The target is a DUF3263 domain-containing protein from Actinomycetes.

Target sequence: MTDRQILDLEALFWRTPGAKEDAIRGLGLDPVRYYQRLSQLLESETALSYNPVVVNRLRRIAGLDAVPRNVHLLDRLGVVPERP

Starting nanobody binder, numbered sequentially along the chain: QVQLVESGGGSVQAGGSLRLSCAASGNIDIRYFRGWFRQGPGKEREGVASIITPIDLTYYTDSVKGRFTISQDNAKNTIYLQMNSLKPEDTAMYFCAGDEEVTEGRLDESEYRYWGRGTQVTVSS

Every structure and binding outcome here comes from computation, not experiment.

The first step substitutes T103S and E104Y in the binder's CDR3. T103 rests against target R15, while E104 hydrogen-bonds to target T16 and touches G18 and A19, near the like-charged D22. Is this variant expected to keep, gain or lose binding?

It is likely to gain, and both substitutions carry forward. S103 still touches R15, and Y104 lies against A19 and D22. Binder R106 gains a salt bridge to D22, and binder E111 a backbone hydrogen bond to R15. Removing a negative charge near D22 may help, though neither substitution is tested alone.

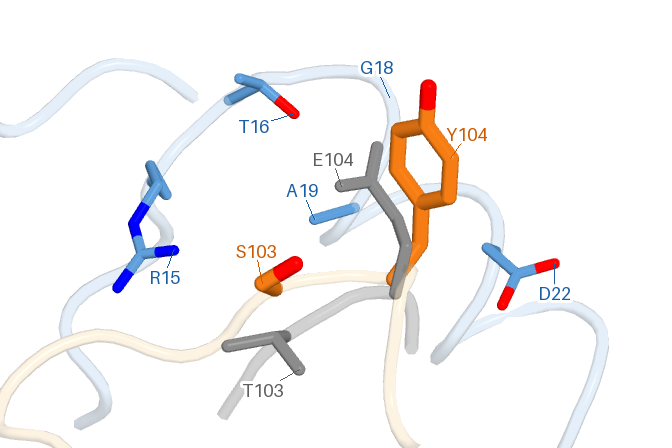
T103S and E104Y beside target R15, T16, A19 and D22, with old side chains gray, new ones orange and target residues blue. Dashes in these pictures mark polar contacts in a single prediction; the text counts only contacts that most of the models share.

Binder Y32, in CDR1, touches target L12, and I55, in CDR2, meets target D8, L9 and L27. In what direction, if any, would Y32W with I55W move predicted binding?

Sharply downward, so the best design so far stands. No reliable bound arrangement emerges. Two bulky tryptophans may be more than this surface can accommodate.

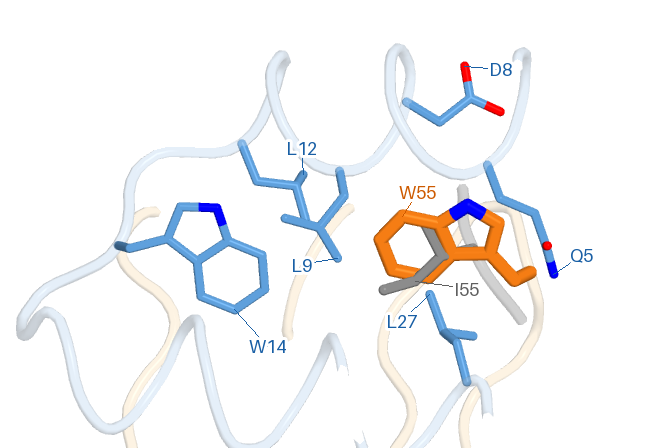
I55W near target D8, L9, L12 and L27.

In CDR2, binder L57 lies against target A23, G26 and L27, while S103 touches R15. What consequence do L57D and S103V have?

Predicted binding becomes much weaker, and both are dropped. The model cannot place the binder with confidence. Aspartate is a plausible culprit, since a charge is poorly suited to that nonpolar stretch of helix.

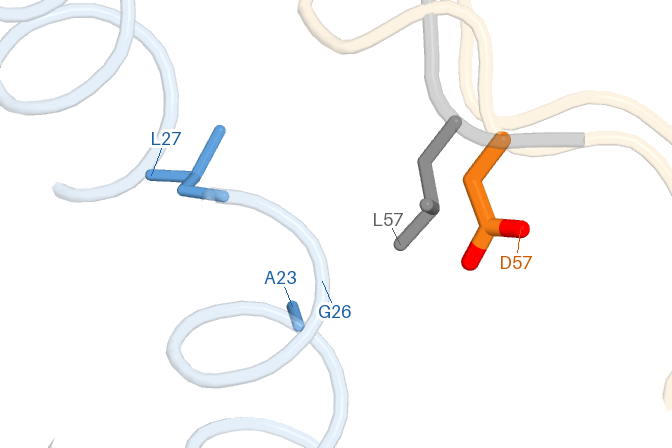
L57D facing target A23, G26 and L27.

Binder V102, in CDR3, makes backbone-to-backbone hydrogen bonds with target F13 and R15 and touches L12 and W14. Does V102I, together with S103Y at the neighboring R15 contact, do anything to binding?

Yes, the pair is predicted to weaken it and is set aside. Both positions keep their contacts, but binder E111 loses its salt bridge and hydrogen bond to R15. The added bulk may disturb the residues gathered around that arginine.

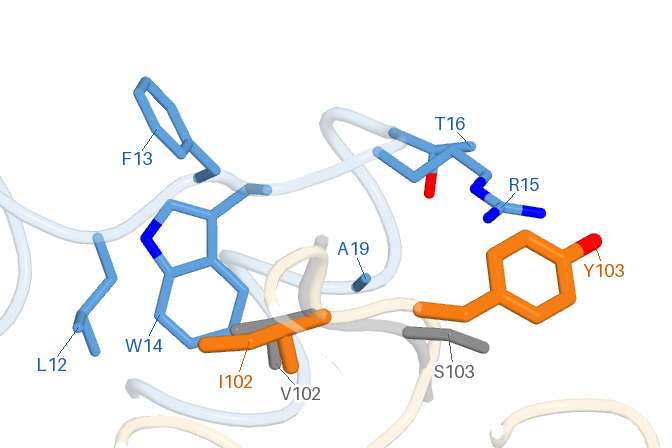
V102I and S103Y beside target F13, W14 and R15.

Binder Y32 still touches target L12, and E101, in CDR3, forms a salt bridge with target R15. After Y32G and E101Q, is the binder predicted to hold the target more or less avidly?

More avidly, it seems, making this the best design so far. G32 only grazes L12, binder P54 loses touch with L12, and Q101 meets R15 without a salt bridge. These lost contacts do not explain the gain. Perhaps R15 already has enough acidic partners in binder D99 and E111.

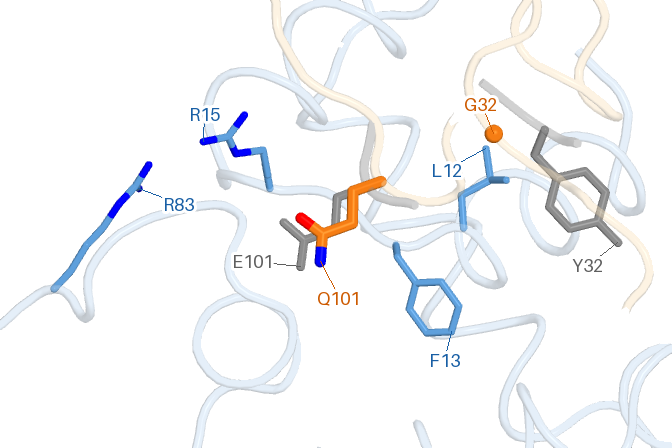
Y32G and E101Q near target L12, F13 and R15.

Binder V102 pairs with the target backbone and touches W14, while Y104 covers target G18, A19 and D22. Should we expect V102L with Y104R to keep, gain or lose binding?

It is likely to lose a great deal, and is not kept. R104 makes a salt bridge to D22 and a hydrogen bond to the G18 backbone, but L102 loses the F13 bond and the W14 contact. Valine branches close to its backbone and favors an extended shape, which may matter more than the new charge pair.

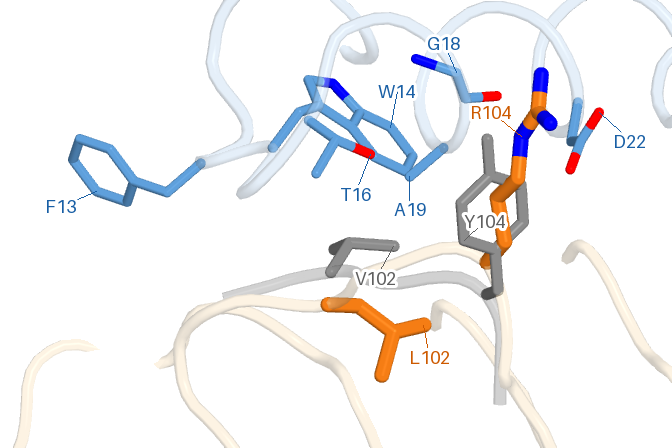
V102L and Y104R beside target F13, W14, G18 and D22.

Which way would L57S and V102L move predicted binding, given that binder L57 covers target A23, G26 and L27 and V102 sits against F13, W14 and R15?

Steeply downward, so both are discarded. The complex has no dependable modelled geometry. Serine offers little nonpolar surface and leucine may again upset the backbone pairing, so either could be responsible.

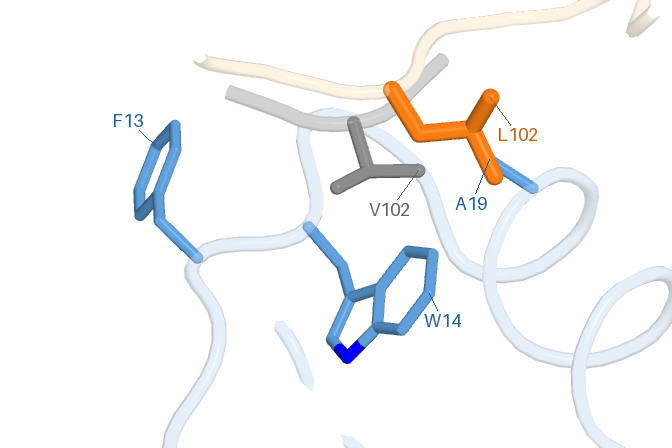
V102L near target F13, W14 and A19.

The next step makes V102E at the binder's backbone pairing and Y104T at its contact with target G18, A19 and D22. What follows for binding?

It becomes much weaker in the prediction, and the best design so far is unchanged. E102 touches W14 but loses both backbone bonds, T104 reaches only A19, and binder E111 loses its R15 salt bridge. CDR3 appears to have slipped from its seat.

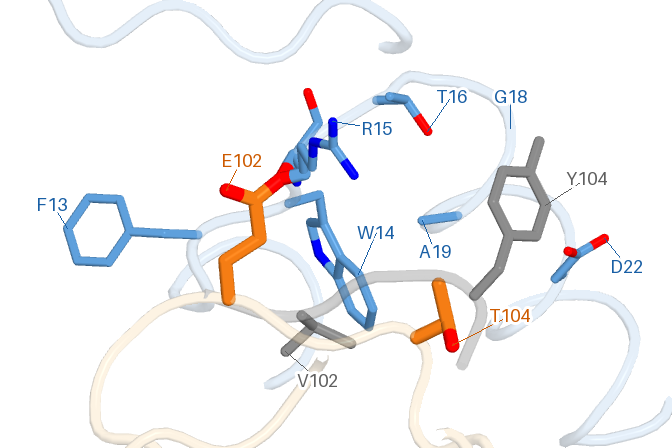
V102E and Y104T near target F13, W14, R15 and A19.

Binder F33, in CDR1, has no lasting target contact, whereas Y104 touches target G18, A19 and D22. Do F33L and Y104E do anything to binding?

Yes, they are predicted to strengthen it, and both carry forward. L33 also makes no lasting contact. E104 regains its hydrogen bond to T16 and touches G18 and A19, despite the nearby D22. That bond may help, or L33 may act indirectly. Since swaps in both directions at 104 have accompanied gains, neither residue is clearly preferable.

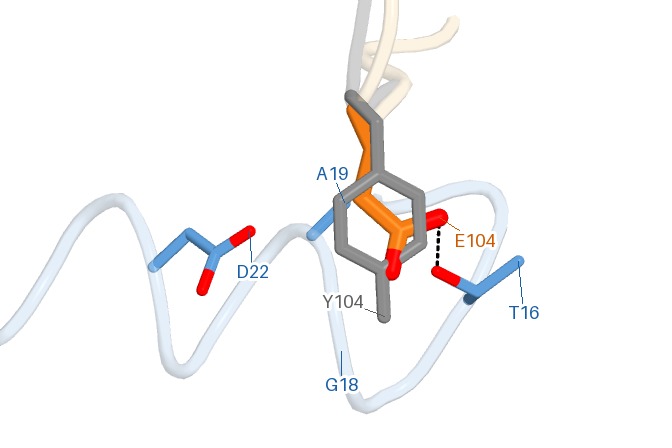
Y104E beside target T16, G18, A19 and D22.

Binder P54, in CDR2, touches target D8, while E109, in CDR3, has no regular partner on the target. After P54K and E109P, is modelled binding more or less avid?

Less avid, it seems, so neither stays. K54 touches L12 instead of pairing with D8, and P109 makes no lasting contact. Removing one proline and adding another may reshape both loops.

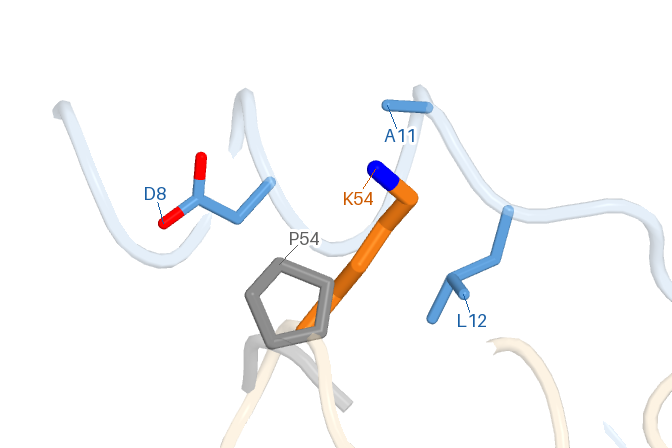
P54K near target D8, A11 and L12.

Consider V102Y, at the binder's pairing with target F13 and R15, together with E104Y, at its hydrogen bond to T16. Is binding expected to be kept, gained or lost?

A large loss is likely, and the variant is dropped. No convincing complex is predicted. Tyrosine at 104 was accommodated earlier, so suspicion falls on the large ring at 102.

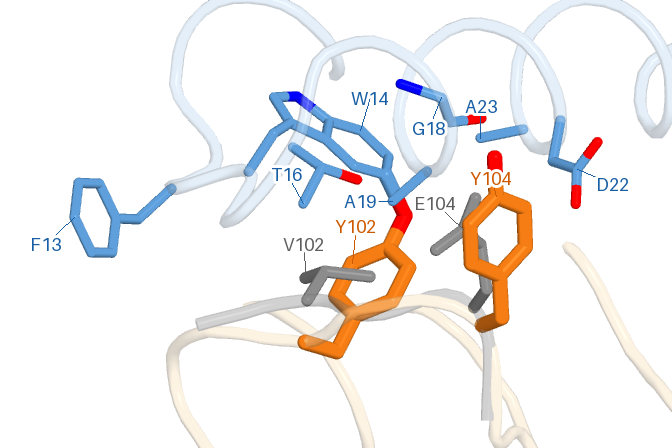
V102Y and E104Y near target F13, W14, T16 and D22.

Binder L57 spans target A23, G26 and L27, and R113, in CDR3, makes no consistent target contact. In what direction would L57H and R113S move predicted binding?

Far downward, and neither is retained. H57 touches only G26, S113 finds no partner, and binder Q101 loses a hydrogen bond it has been making to R15. The more polar histidine probably covers the helix less well than leucine.

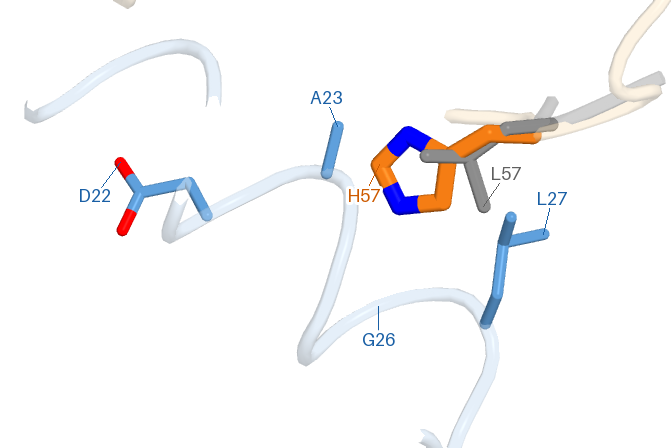
L57H facing target A23, G26 and L27.

Binder I52, in CDR2, leans against target W14. What consequence does I52L have when combined with R113H, which lies outside the steady contacts?

Predicted binding becomes weaker, so the best design so far remains. L52 still touches W14, and H113 gains no partner. The contacts do not account for the loss.

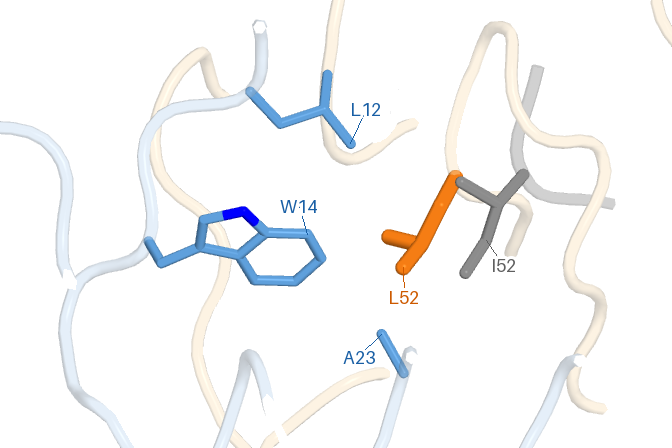
I52L near target L12, W14 and A23.

Neither binder R34, in CDR1, nor D108, in CDR3, consistently touches the target. Do R34M and D108K do anything to binding at all?

Yes, they weaken it in the model and are left behind. Neither new residue makes a lasting contact, yet binder P54 shifts from target D8 to L12, and I52 also reaches L12. The effect is presumably indirect, through loop shape or charge.

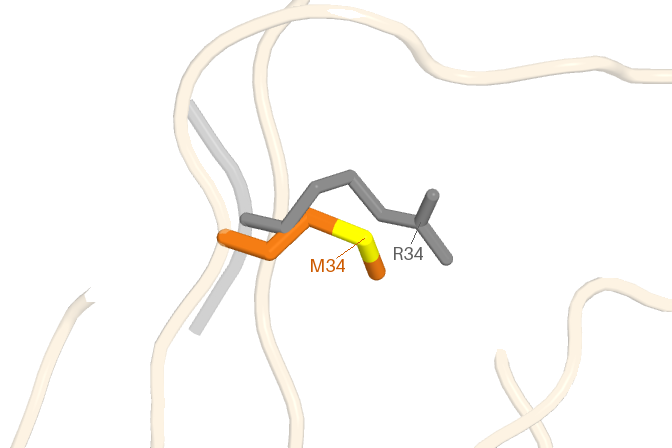
R34M, with no target residue close enough to be drawn.

Binder P54 rests on target D8, and E100, in CDR3, just brushes target F13. After P54A and E100K, is the binder expected to bind more or less avidly?

Less avidly, apparently, so both are discarded. A54 touches L12 instead of D8, and K100 remains marginal at F13. Proline's rigidity may help position CDR2, though the charge reversal could also contribute.

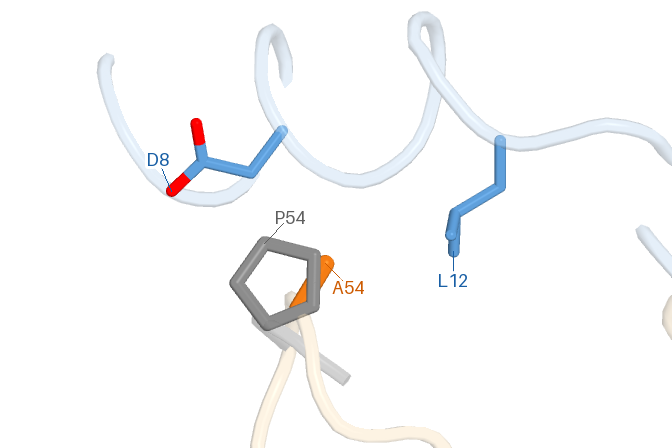
P54A near target D8 and L12.

Is P54R, at the binder's contact with target D8, expected to keep, gain or lose binding when joined by L57G, opposite target A23, G26 and L27?

The pair is likely to lose heavily, and is not adopted. R54 reaches D8, A11 and L12, but G57 has no lasting contact. Arginine's wider reach probably cannot make up for the leucine's missing nonpolar surface.

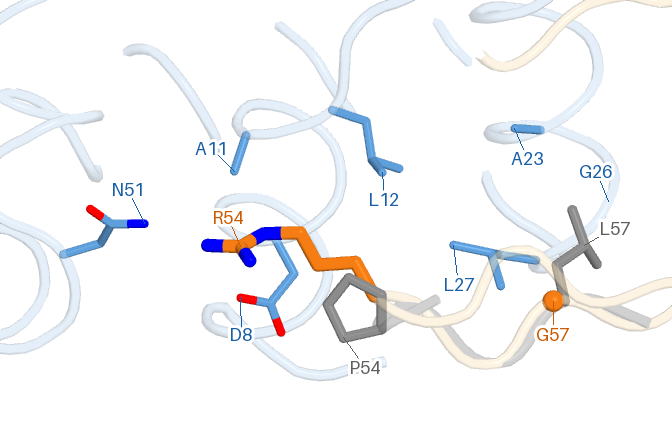
P54R and L57G near target D8, L12, A23, G26 and L27.

Binder G32 only grazes target L12, and Q101 hydrogen-bonds to target R15. Which way would G32Y and Q101E, which restore the starting residues, move predicted binding?

Strongly downward, so G32 and Q101 stay. Y32 touches L12 and F13 and E101 regains its salt bridge, while binder P54 moves from D8 to L12. The added contacts do not explain the loss, but it agrees with the earlier gain from the opposite substitutions.

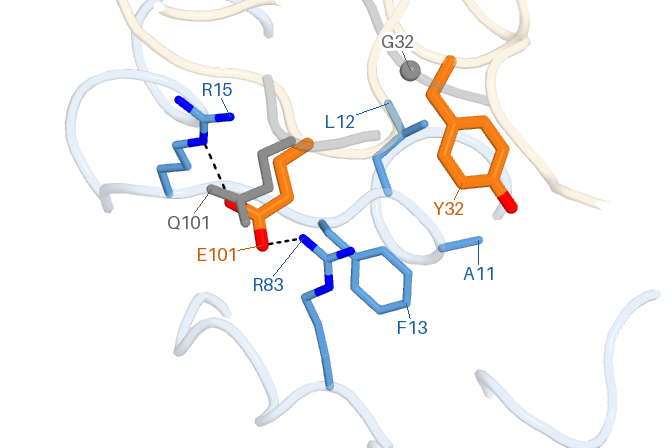
G32Y and Q101E near target L12, F13 and R15.

The best design overall comes from the ninth step and differs from the start by Y32G, F33L, E101Q and T103S. It is predicted to bind far better than the start, with moderate confidence in the modelled interface.

Final sequence: QVQLVESGGGSVQAGGSLRLSCAASGNIDIRGLRGWFRQGPGKEREGVASIITPIDLTYYTDSVKGRFTISQDNAKNTIYLQMNSLKPEDTAMYFCAGDEQVSEGRLDESEYRYWGRGTQVTVSS

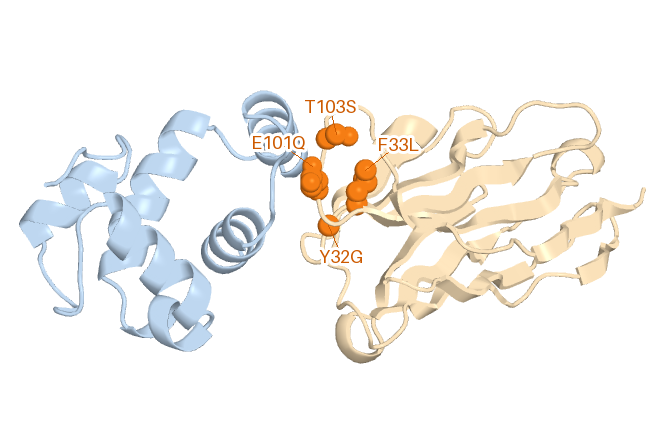
The whole final complex, with the target pale blue, the binder pale orange and side chains that differ from the start as orange spheres.

For this target, the predictions favor a binder that grips the loop from L12 to T16. Binder V102 pairs with the backbone of F13 and R15 and, with I52, touches W14. Target R15 is met by acidic D99 and E111, neutral Q101 and small S103. Position 104 accommodates glutamate or tyrosine, and glycine at 32 with glutamine at 101 is favored as a pair.

On the target's helices, the predictions favor nonpolar binder side chains: P54 against D8, I55 against L9 and L27, and L57 across A23, G26 and L27. They argue against replacing V102, shrinking L57 or making it polar, and placing tryptophans at both 32 and 55. Because substitutions came in pairs, these preferences are inferences, best supported at 57 and 102, where every replacement accompanies a predicted loss. An extra salt bridge is no assurance of better predicted binding.